# Mutating a minibinder against a Dethiosulfatarculus nuclease

The target is a nuclease from Dethiosulfatarculus sandiegensis.

Target sequence: MIRALDGDSLIVKIGDSHKEIRLFGIDCPEWKQPYADQAKACSQSFAGQRVKVKSVGKDSHGRLLATIILRNGQSLNRTLVAKGLAWHYRRYCRDPVLADLEVKARKAGLGLWQDADPMPPWVWRRQKKPETYRINKKNSSRSLLHGNRKSRVFHRKTCKYYNCKNCTVIFRSRKEALSKGYRPCKLCKP

Starting binder: NDEELIEDALDVLYDFEDGYFAGESAPDGKTAVRLLRAFVRLMEERGVENLSDKQQQMYEAAQDLLARYGNQKPIPIKEYEAQ

Here is the predicted structure of the unmutated complex.
């Protein structure tokens, strides 16, 4: 393990390549959230150690979603939860061992459980987002609709008819397409 | 209730953008897929033409995720030795 970026994000070396790891099934306090530095310090304490990476896939940013097995055979993911330095992220992980470890850490008042009303990191992250949902990338094609100039039907990008021969008219919204006399596709329901 | 479902769907959409979601291909991604499907059904019941701008963006994003990840087979766990 090369270094911790935060409690649940790491850099490791696999062969000649550096890879970013996101610890699967857990969620550590965010930057500026209470106990964030302690969670990072815990993960950082294993820097320089050879580890096993058990990857379940990649996230949308190309990080390996993984469980890290330490030299002593223990999971770093479980160690963080057991110390009260991470939450079991139940939305994405149904692991009874993580659930039990979280309960035990709460009962023992460990780490973040010393607070009477600790805020989960996913709640903390939501407070930093605008109330209006915004797509956080250059994906203007998600909002773009294609209209068939002959049938006067418009399609969303996920429709199998999106790039049909006559689908040459572009709309930036459903409201624009409707205002120009186009009708929604019954299959993709734009 | 309906508002809780919409808020849960928003959480899943932001979690995907923040990189916490590998879709149904991850062993425990099924709950997120089920939430997005329930959200899509609710939006369609209200009528897609009646959605607010926020709900329309969420609806489009949810359908895109479901198209890409909703039917993926589970990926076997891969193991690496790392430093």
């Amino acid at each position: 393990m090369i270094r911790a970026l935060d409690g649940d994000s790491l850099i490791v070396k696999i062969g000649d390549s550096h890879k970013e790891i996101r610890l699967f099934g857990i969620d550590c306090p965010e930057w500026k959230q209470p106990y964030a530095d302690q969670a990072k310090a815990c993960s950082q304490s294993f820097a320089g150690q050879r580890v096993k990476v058990k990857s379940v896939g990649k996230d949308s940013h190309g990080r390996l979603l993984a469980t890290i097995i330490l030299r002593n055979g223990q999971s770093l993911n479980r160690t963080l939860v057991a110390k009260g330095l991470a939450w079991h992220y139940r939305r994405y992980c149904r692991d009874p061992v993580l659930a039990d470890l979280e309960v035990k850490a709460r009962k023992a008042g460990l780490g973040l459980w010393q607070d009477a009303d600790p805020m989960p990191p996913w709640v903390w992250r939501r407070q930093k987002k605008p109330e209006t949902y915004r797509i956080n990338k250059k994906n203007s094609s998600r909002s773009l609709l294609h209209g068939n100039r002959k049938s006067r039907v418009f399609h969303r990008k996920t429709c199998k008819y999106y790039n049909c021969k006559n689908c040459t008219v572009i709309f930036r919204s459903r409201k624009e397409a409707l205002s120009k006399g186009y009708r929604p596709c019954k299959l993709c329901k734009p | 209730n309906d508002e809780e479902l919409i808020e849960d769907a928003l959480d899943v959409l932001y979690d995907f953008e923040d990189g916490y979601f590998a879709g149904e291909s991850a062993p425990d991604g099924k709950t997120a897929v089920r939430l997005l499907r329930a959200f899509v059904r609710l939006m369609e019941e209200r009528g897609v033409e009646n959605l607010s701008d926020k709900q329309q963006q969420m609806y489009e994003a949810a359908q895109d995720l479901l198209a890409r990840y909703g039917n993926q087979k589970p990926i076997p766990i891969k193991e690496y030795e790392a430093q």

All structures and binding effects here are predicted from computer-generated models, not measured.

## 1. Y20Q and A32Y

The binder's loop residue Tyr20 rests against target Arg22, Tyr89 and Arg125 and hydrogen-bonds to Glu30. Ala32, in helix 2, touches target Tyr92.

The mutations are predicted to leave the binder about as potent as the template, which remains the starting design. Gln20 hydrogen-bonds to Arg22 and still meets Arg125, while Tyr32 keeps the Tyr92 contact, so neither site seems to demand its original side chain.

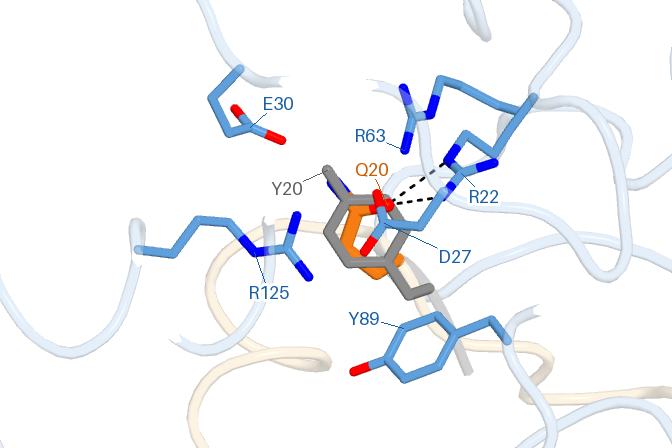
Y20Q near target Arg22, Glu30, Tyr89 and Arg125, with the old side chain gray, the new one orange and target residues blue. Only one of the repeated predictions is pictured each time, with dashes for its possible hydrogen bonds; the text counts only contacts that most of the models share.

## 2. L51V and Y80L

Binder Leu51 sits in a loop with no lasting target contact. Tyr80, on the binder's strand, lies against target Ile14 and Val53 and pairs backbones with Val53.

The target is expected to find this candidate a looser partner. Val51 stays unengaged, and Leu80 keeps the pairing but loses side-chain contact with Val53. Leucine may cover this hydrophobic patch less well than a ring.

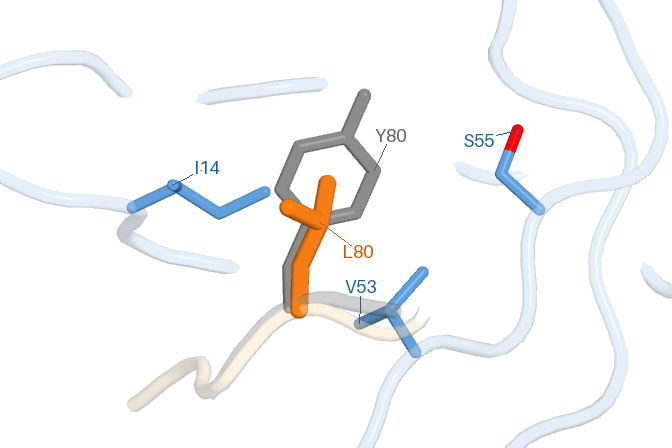
Y80L beside target Ile14, Val53 and Ser55.

## 3. E17L

Glu17, in binder helix 1, hydrogen-bonds through its backbone to target His61.

With leucine here, predicted affinity falls sharply, and no reliable bound structure emerges. A backbone bond doesn't explain that, though the site may prefer a polar side chain.

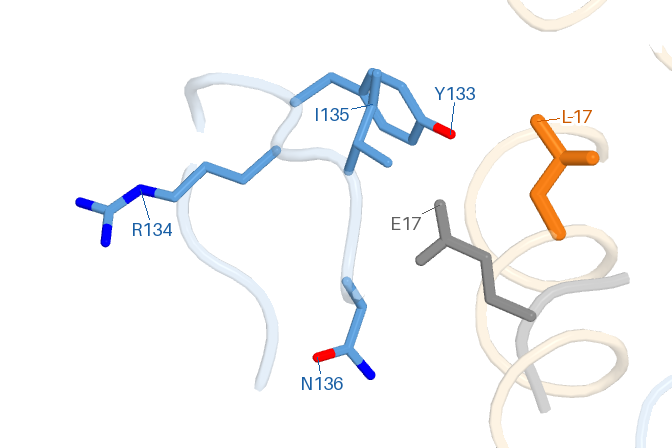
E17L laid onto the template's pose, near target Tyr133, Arg134, Ile135 and Asn136.

## 4. D15F

Asp15, in binder helix 1, hydrogen-bonds to target Tyr89 and Tyr92 and forms a salt bridge with Arg125.

In the model, this candidate badly underperforms the template and has no convincing placement. Phenylalanine can make none of those polar bonds and probably crowds the site.

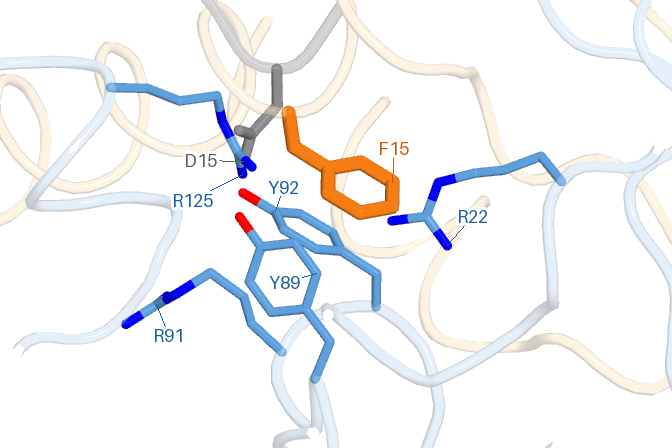
D15F among target Tyr89, Tyr92 and Arg125.

## 5. V12W and N50W

Binder Val12, in helix 1, grazes target Arg91 and Tyr92, while loop residue Asn50 has no regular partner.

These mutations may render the binder far less potent, and the modelled complex is uncertain. Tryptophan could be too large at position 12, but Trp50 may also contribute.

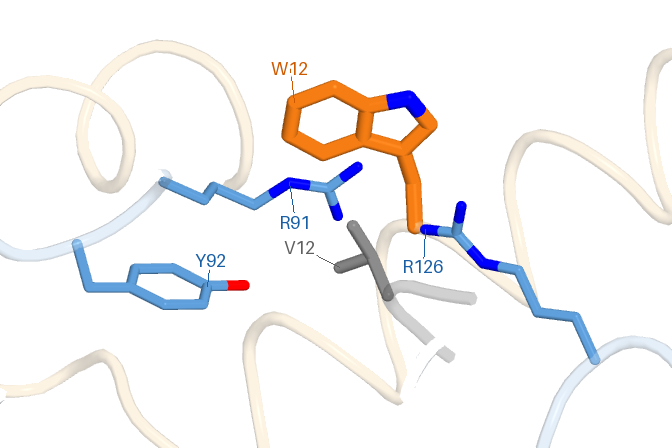
V12W near target Arg91, Tyr92 and Arg126.

## 6. L10R, A61S, P76K and E81R

Binder Leu10 (helix 1) and Ala61 (helix 3) both lean on target Tyr133, and Leu10 also meets Arg126. Pro76 skims target Ser55, and Glu81 brushes Lys13, Ile14, Val51 and Lys52.

The predicted result is a looser partner. All the new side chains make only glancing contact, and binder Leu13 also leaves Tyr133. Lost hydrophobic packing is a plausible cause, as is adding positive charge against a basic surface.

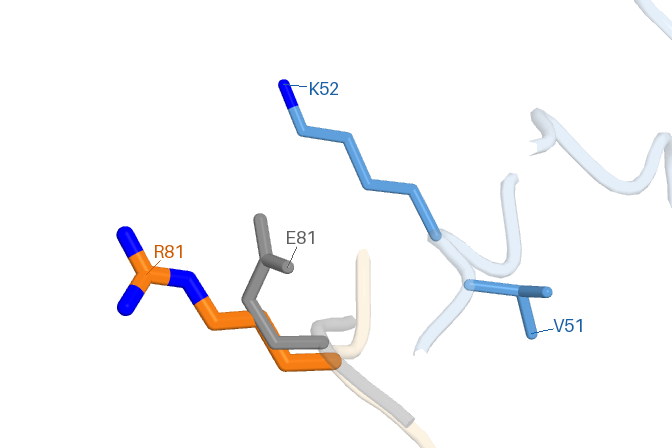
E81R beside target Val51 and Lys52.

## 7. E17D and Y80F

In the template, Glu17 bonds through its backbone to target His61, and Tyr80 covers target Ile14 and Val53.

With both mutations in, computed affinity roughly holds, and the template stays. Asp17 keeps its backbone bond and reaches target Asn136 and Asn139, consistent with a polar preference. Phe80 retains the packing and adds Ser55, suggesting that the ring matters more than the hydroxyl.

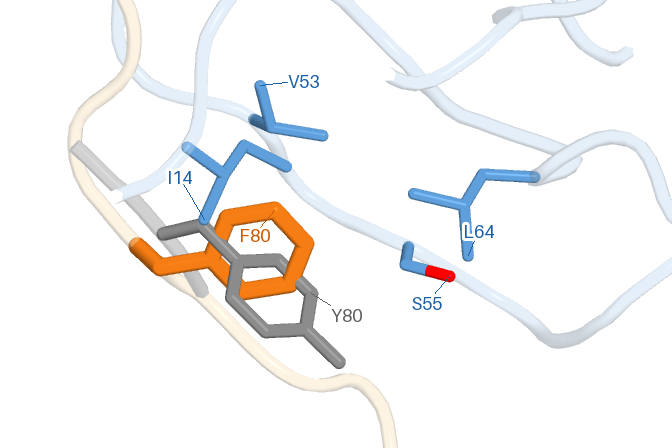
Y80F against target Ile14, Val53 and Ser55.

## 8. D8W, Q57R, Q63D and Y80I

Binder Asp8, in helix 1, lightly touches target Arg91. In helix 3, Gln57 meets target Tyr133 and Gln63 is free. Tyr80 lies on target Ile14 and Val53.

This candidate is predicted to underperform the template, with no dependable bound arrangement. Losing the ring at 80 echoes candidate 2, but any of the mutations could be responsible.

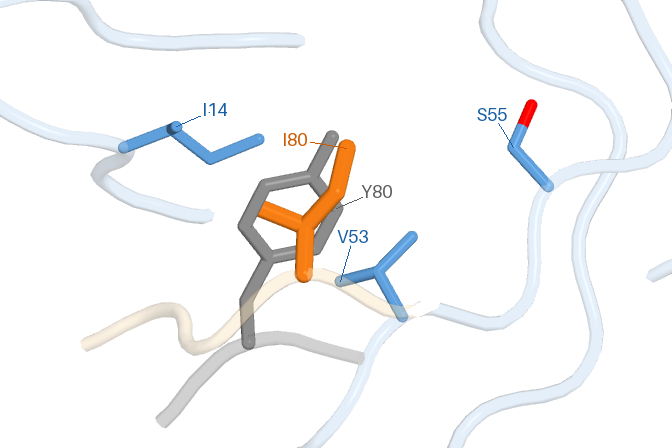
Y80I near target Ile14, Val53 and Ser55.

## 9. D28G

Asp28, in binder helix 2, presses against target Phe24, Tyr92 and Cys93.

D28G is predicted to make the binder more potent, and this becomes the template. Gly28 forms a backbone hydrogen bond with Tyr92, and binder Phe21 gains one with target Ser60, although Asp15 loses its salt bridge. Removing a charge from a largely nonpolar patch probably lets the backbones approach.

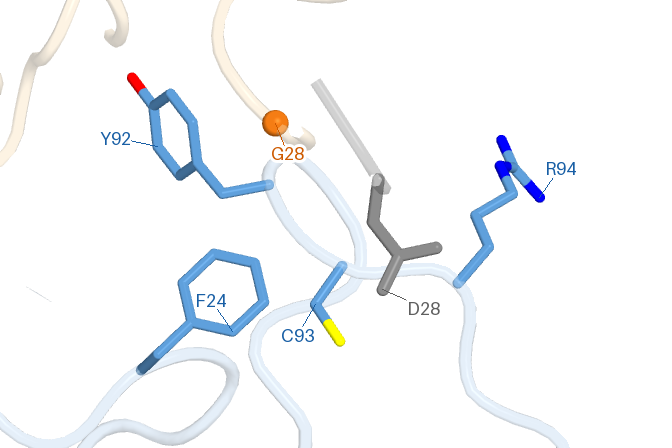
D28G next to target Phe24, Tyr92, Cys93 and Arg94.

## 10. D15Y and G19N

Binder Asp15 still hydrogen-bonds to target Tyr89 and Tyr92. Gly19, in the following loop, skirts target Asp59, Ser60, His61 and Arg63.

The target is expected to find this a much looser partner, and no trustworthy complex forms. As with D15F, a ring seems a poor substitute for the small acid, though losing glycine's flexibility may also hurt.

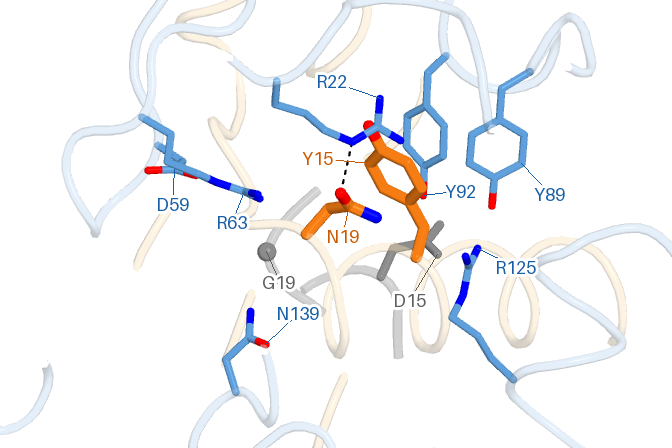
D15Y and G19N near target Asp59, Arg63, Tyr89, Tyr92 and Arg125.

## 11. D8E and M58E

Binder Asp8 now forms a salt bridge with target Arg91, and Met58, in helix 3, rests on target Tyr133.

Predicted affinity falls. Glu8 only grazes Arg91, Glu58 disengages, and binder Leu10 and Leu13 both lose Tyr133. A charge may disrupt the hydrophobic cluster around that ring, though the lost salt bridge could matter too.

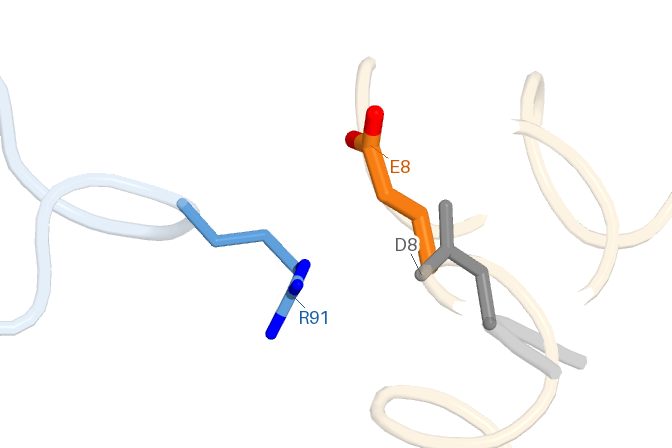
D8E beside target Arg91.

## 12. Y20D and D64S

Binder Tyr20 lies against target Arg22 and Tyr89, and Asp64, in helix 3, hydrogen-bonds to target Ser141.

The candidate underperforms the template in the prediction. Asp20 forms salt bridges with target Arg22, Arg63 and Arg125 but sits close to target Asp27, and Ser64 loses its partner. That repulsion or the missing hydrogen bond may outweigh the new bridges.

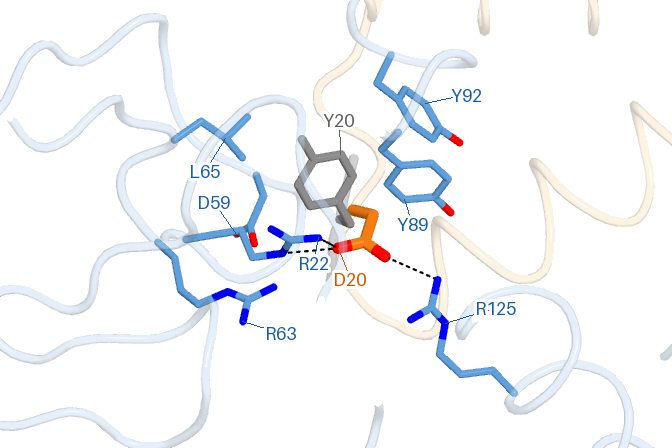
Y20D among target Arg22, Arg63, Tyr89 and Arg125.

## 13. Y20R and E24N

The template's Tyr20 touches target Arg22 and Tyr89, while Glu24, in the same loop, has no stable contact.

The pair may render the binder more potent, and it is carried forward. Arg20 forms salt bridges with target Asp27 and Glu30 and packs against Arg22 and Arg125 despite their like charge. Binder Asp15 regains its bridge to Arg125. Asn24 stays free, so reaching the pocket's acids is the likelier explanation, though it isn't tested alone.

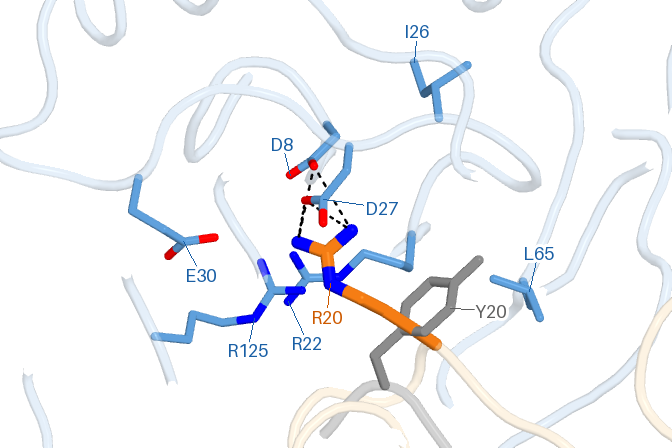
Y20R among target Arg22, Asp27, Glu30 and Arg125.

## 14. A22P, G23V, P27A and D64E

Binder loop residue Ala22 touches target Gly57, and Pro27, in helix 2, meets target Phe24 and Val56. Gly23 and Asp64 have no persistent contacts in this template.

The target is predicted to find this a tighter partner, making it the new template. Pro22 settles on Tyr92, Val23 lies along Lys58, Asp59 and Ser60, and both Val23 and binder Asn24 hydrogen-bond to the Lys58 backbone. Ala27 only brushes Tyr92, while Glu64 reaches target Leu144. A stiffer, better-seated loop may explain the gain, but the mutations share the credit.

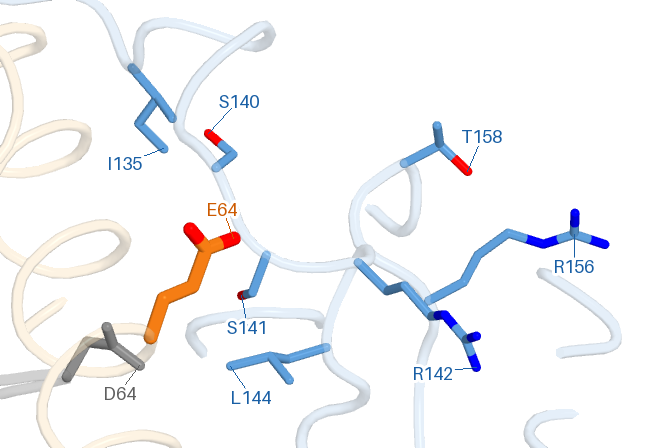
D64E near target Ser141, Arg142 and Leu144.

## 15. P22V and Q63I

Binder Pro22 sits on target Tyr92, while Gln63, in helix 3, hydrogen-bonds to target His146 and touches Ile170.

With these mutations, computed affinity drops. Val22 contacts target Leu65 instead, Ile63 moves to target Lys189, and binder Leu10 and Leu13 lose Tyr133. Proline's rigidity or glutamine's hydrogen bond may have helped hold the binder in position.

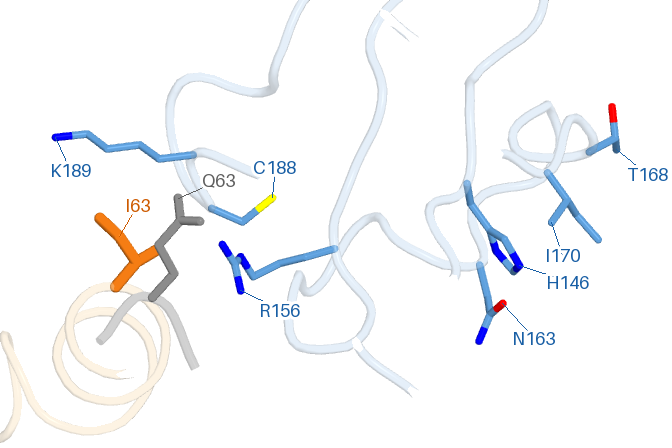
Q63I near target His146, Ile170 and Lys189.

## 16. D11V and T31E

Asp11, in binder helix 1, forms salt bridges with target Arg91 and Arg126. Thr31, in helix 2, just reaches Arg91.

This candidate is predicted to outperform the template and replaces it. Val11 nestles against target Tyr89, Arg91 and Trp122, Glu31 lies along target Tyr92 and Arg94, and binder Asp8 gains a salt bridge with target Arg90. Nonpolar packing at 11 may be worth more than the lost bridges, although Glu31 could contribute as well.

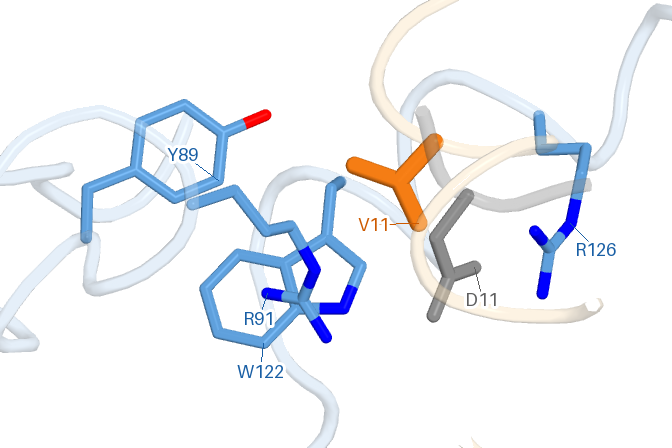
D11V among target Tyr89, Arg91, Trp122 and Arg126.

## What this target wants

Candidate 16 is the best design, with a confidently modelled interface and far better predicted binding than the start. It carries D11V, Y20R, A22P, G23V, E24N, P27A, D28G, T31E and D64E.

Final binder: NDEELIEDALVVLYDFEDGRFPVNSAAGGKEAVRLLRAFVRLMEERGVENLSDKQQQMYEAAQELLARYGNQKPIPIKEYEAQ

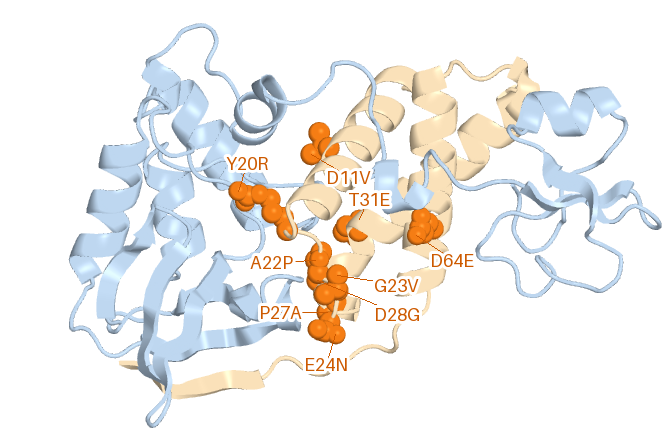
The whole final complex, with the target pale blue, the binder pale orange and side chains that differ from the start as orange spheres.

Along binder helix 1, the predictions favor acids facing the target's basic residues: Glu4, Glu7, Asp8 and Asp18 meet Arg90, Arg126, Arg91 and Lys129. They also favor a small acid at 15 for target Tyr89, Tyr92 and Arg125, a polar residue at 17, and nonpolar side chains at 10 and 11.

Beyond that helix, they favor arginine at 20 reaching target Glu30, a Pro22–Val23 loop running alongside target Lys58, and glycine at 28, the only gain traced to a single mutation. The binder's last strand pairs with target Val51, Val53 and Ser55, and appears to need an aromatic ring at 80.

The predictions argue against bulky rings at 12 and 15, leucine at 17, and charges at 10 or 58 near target Tyr133. Many of these preferences come from combined mutations and remain tentative.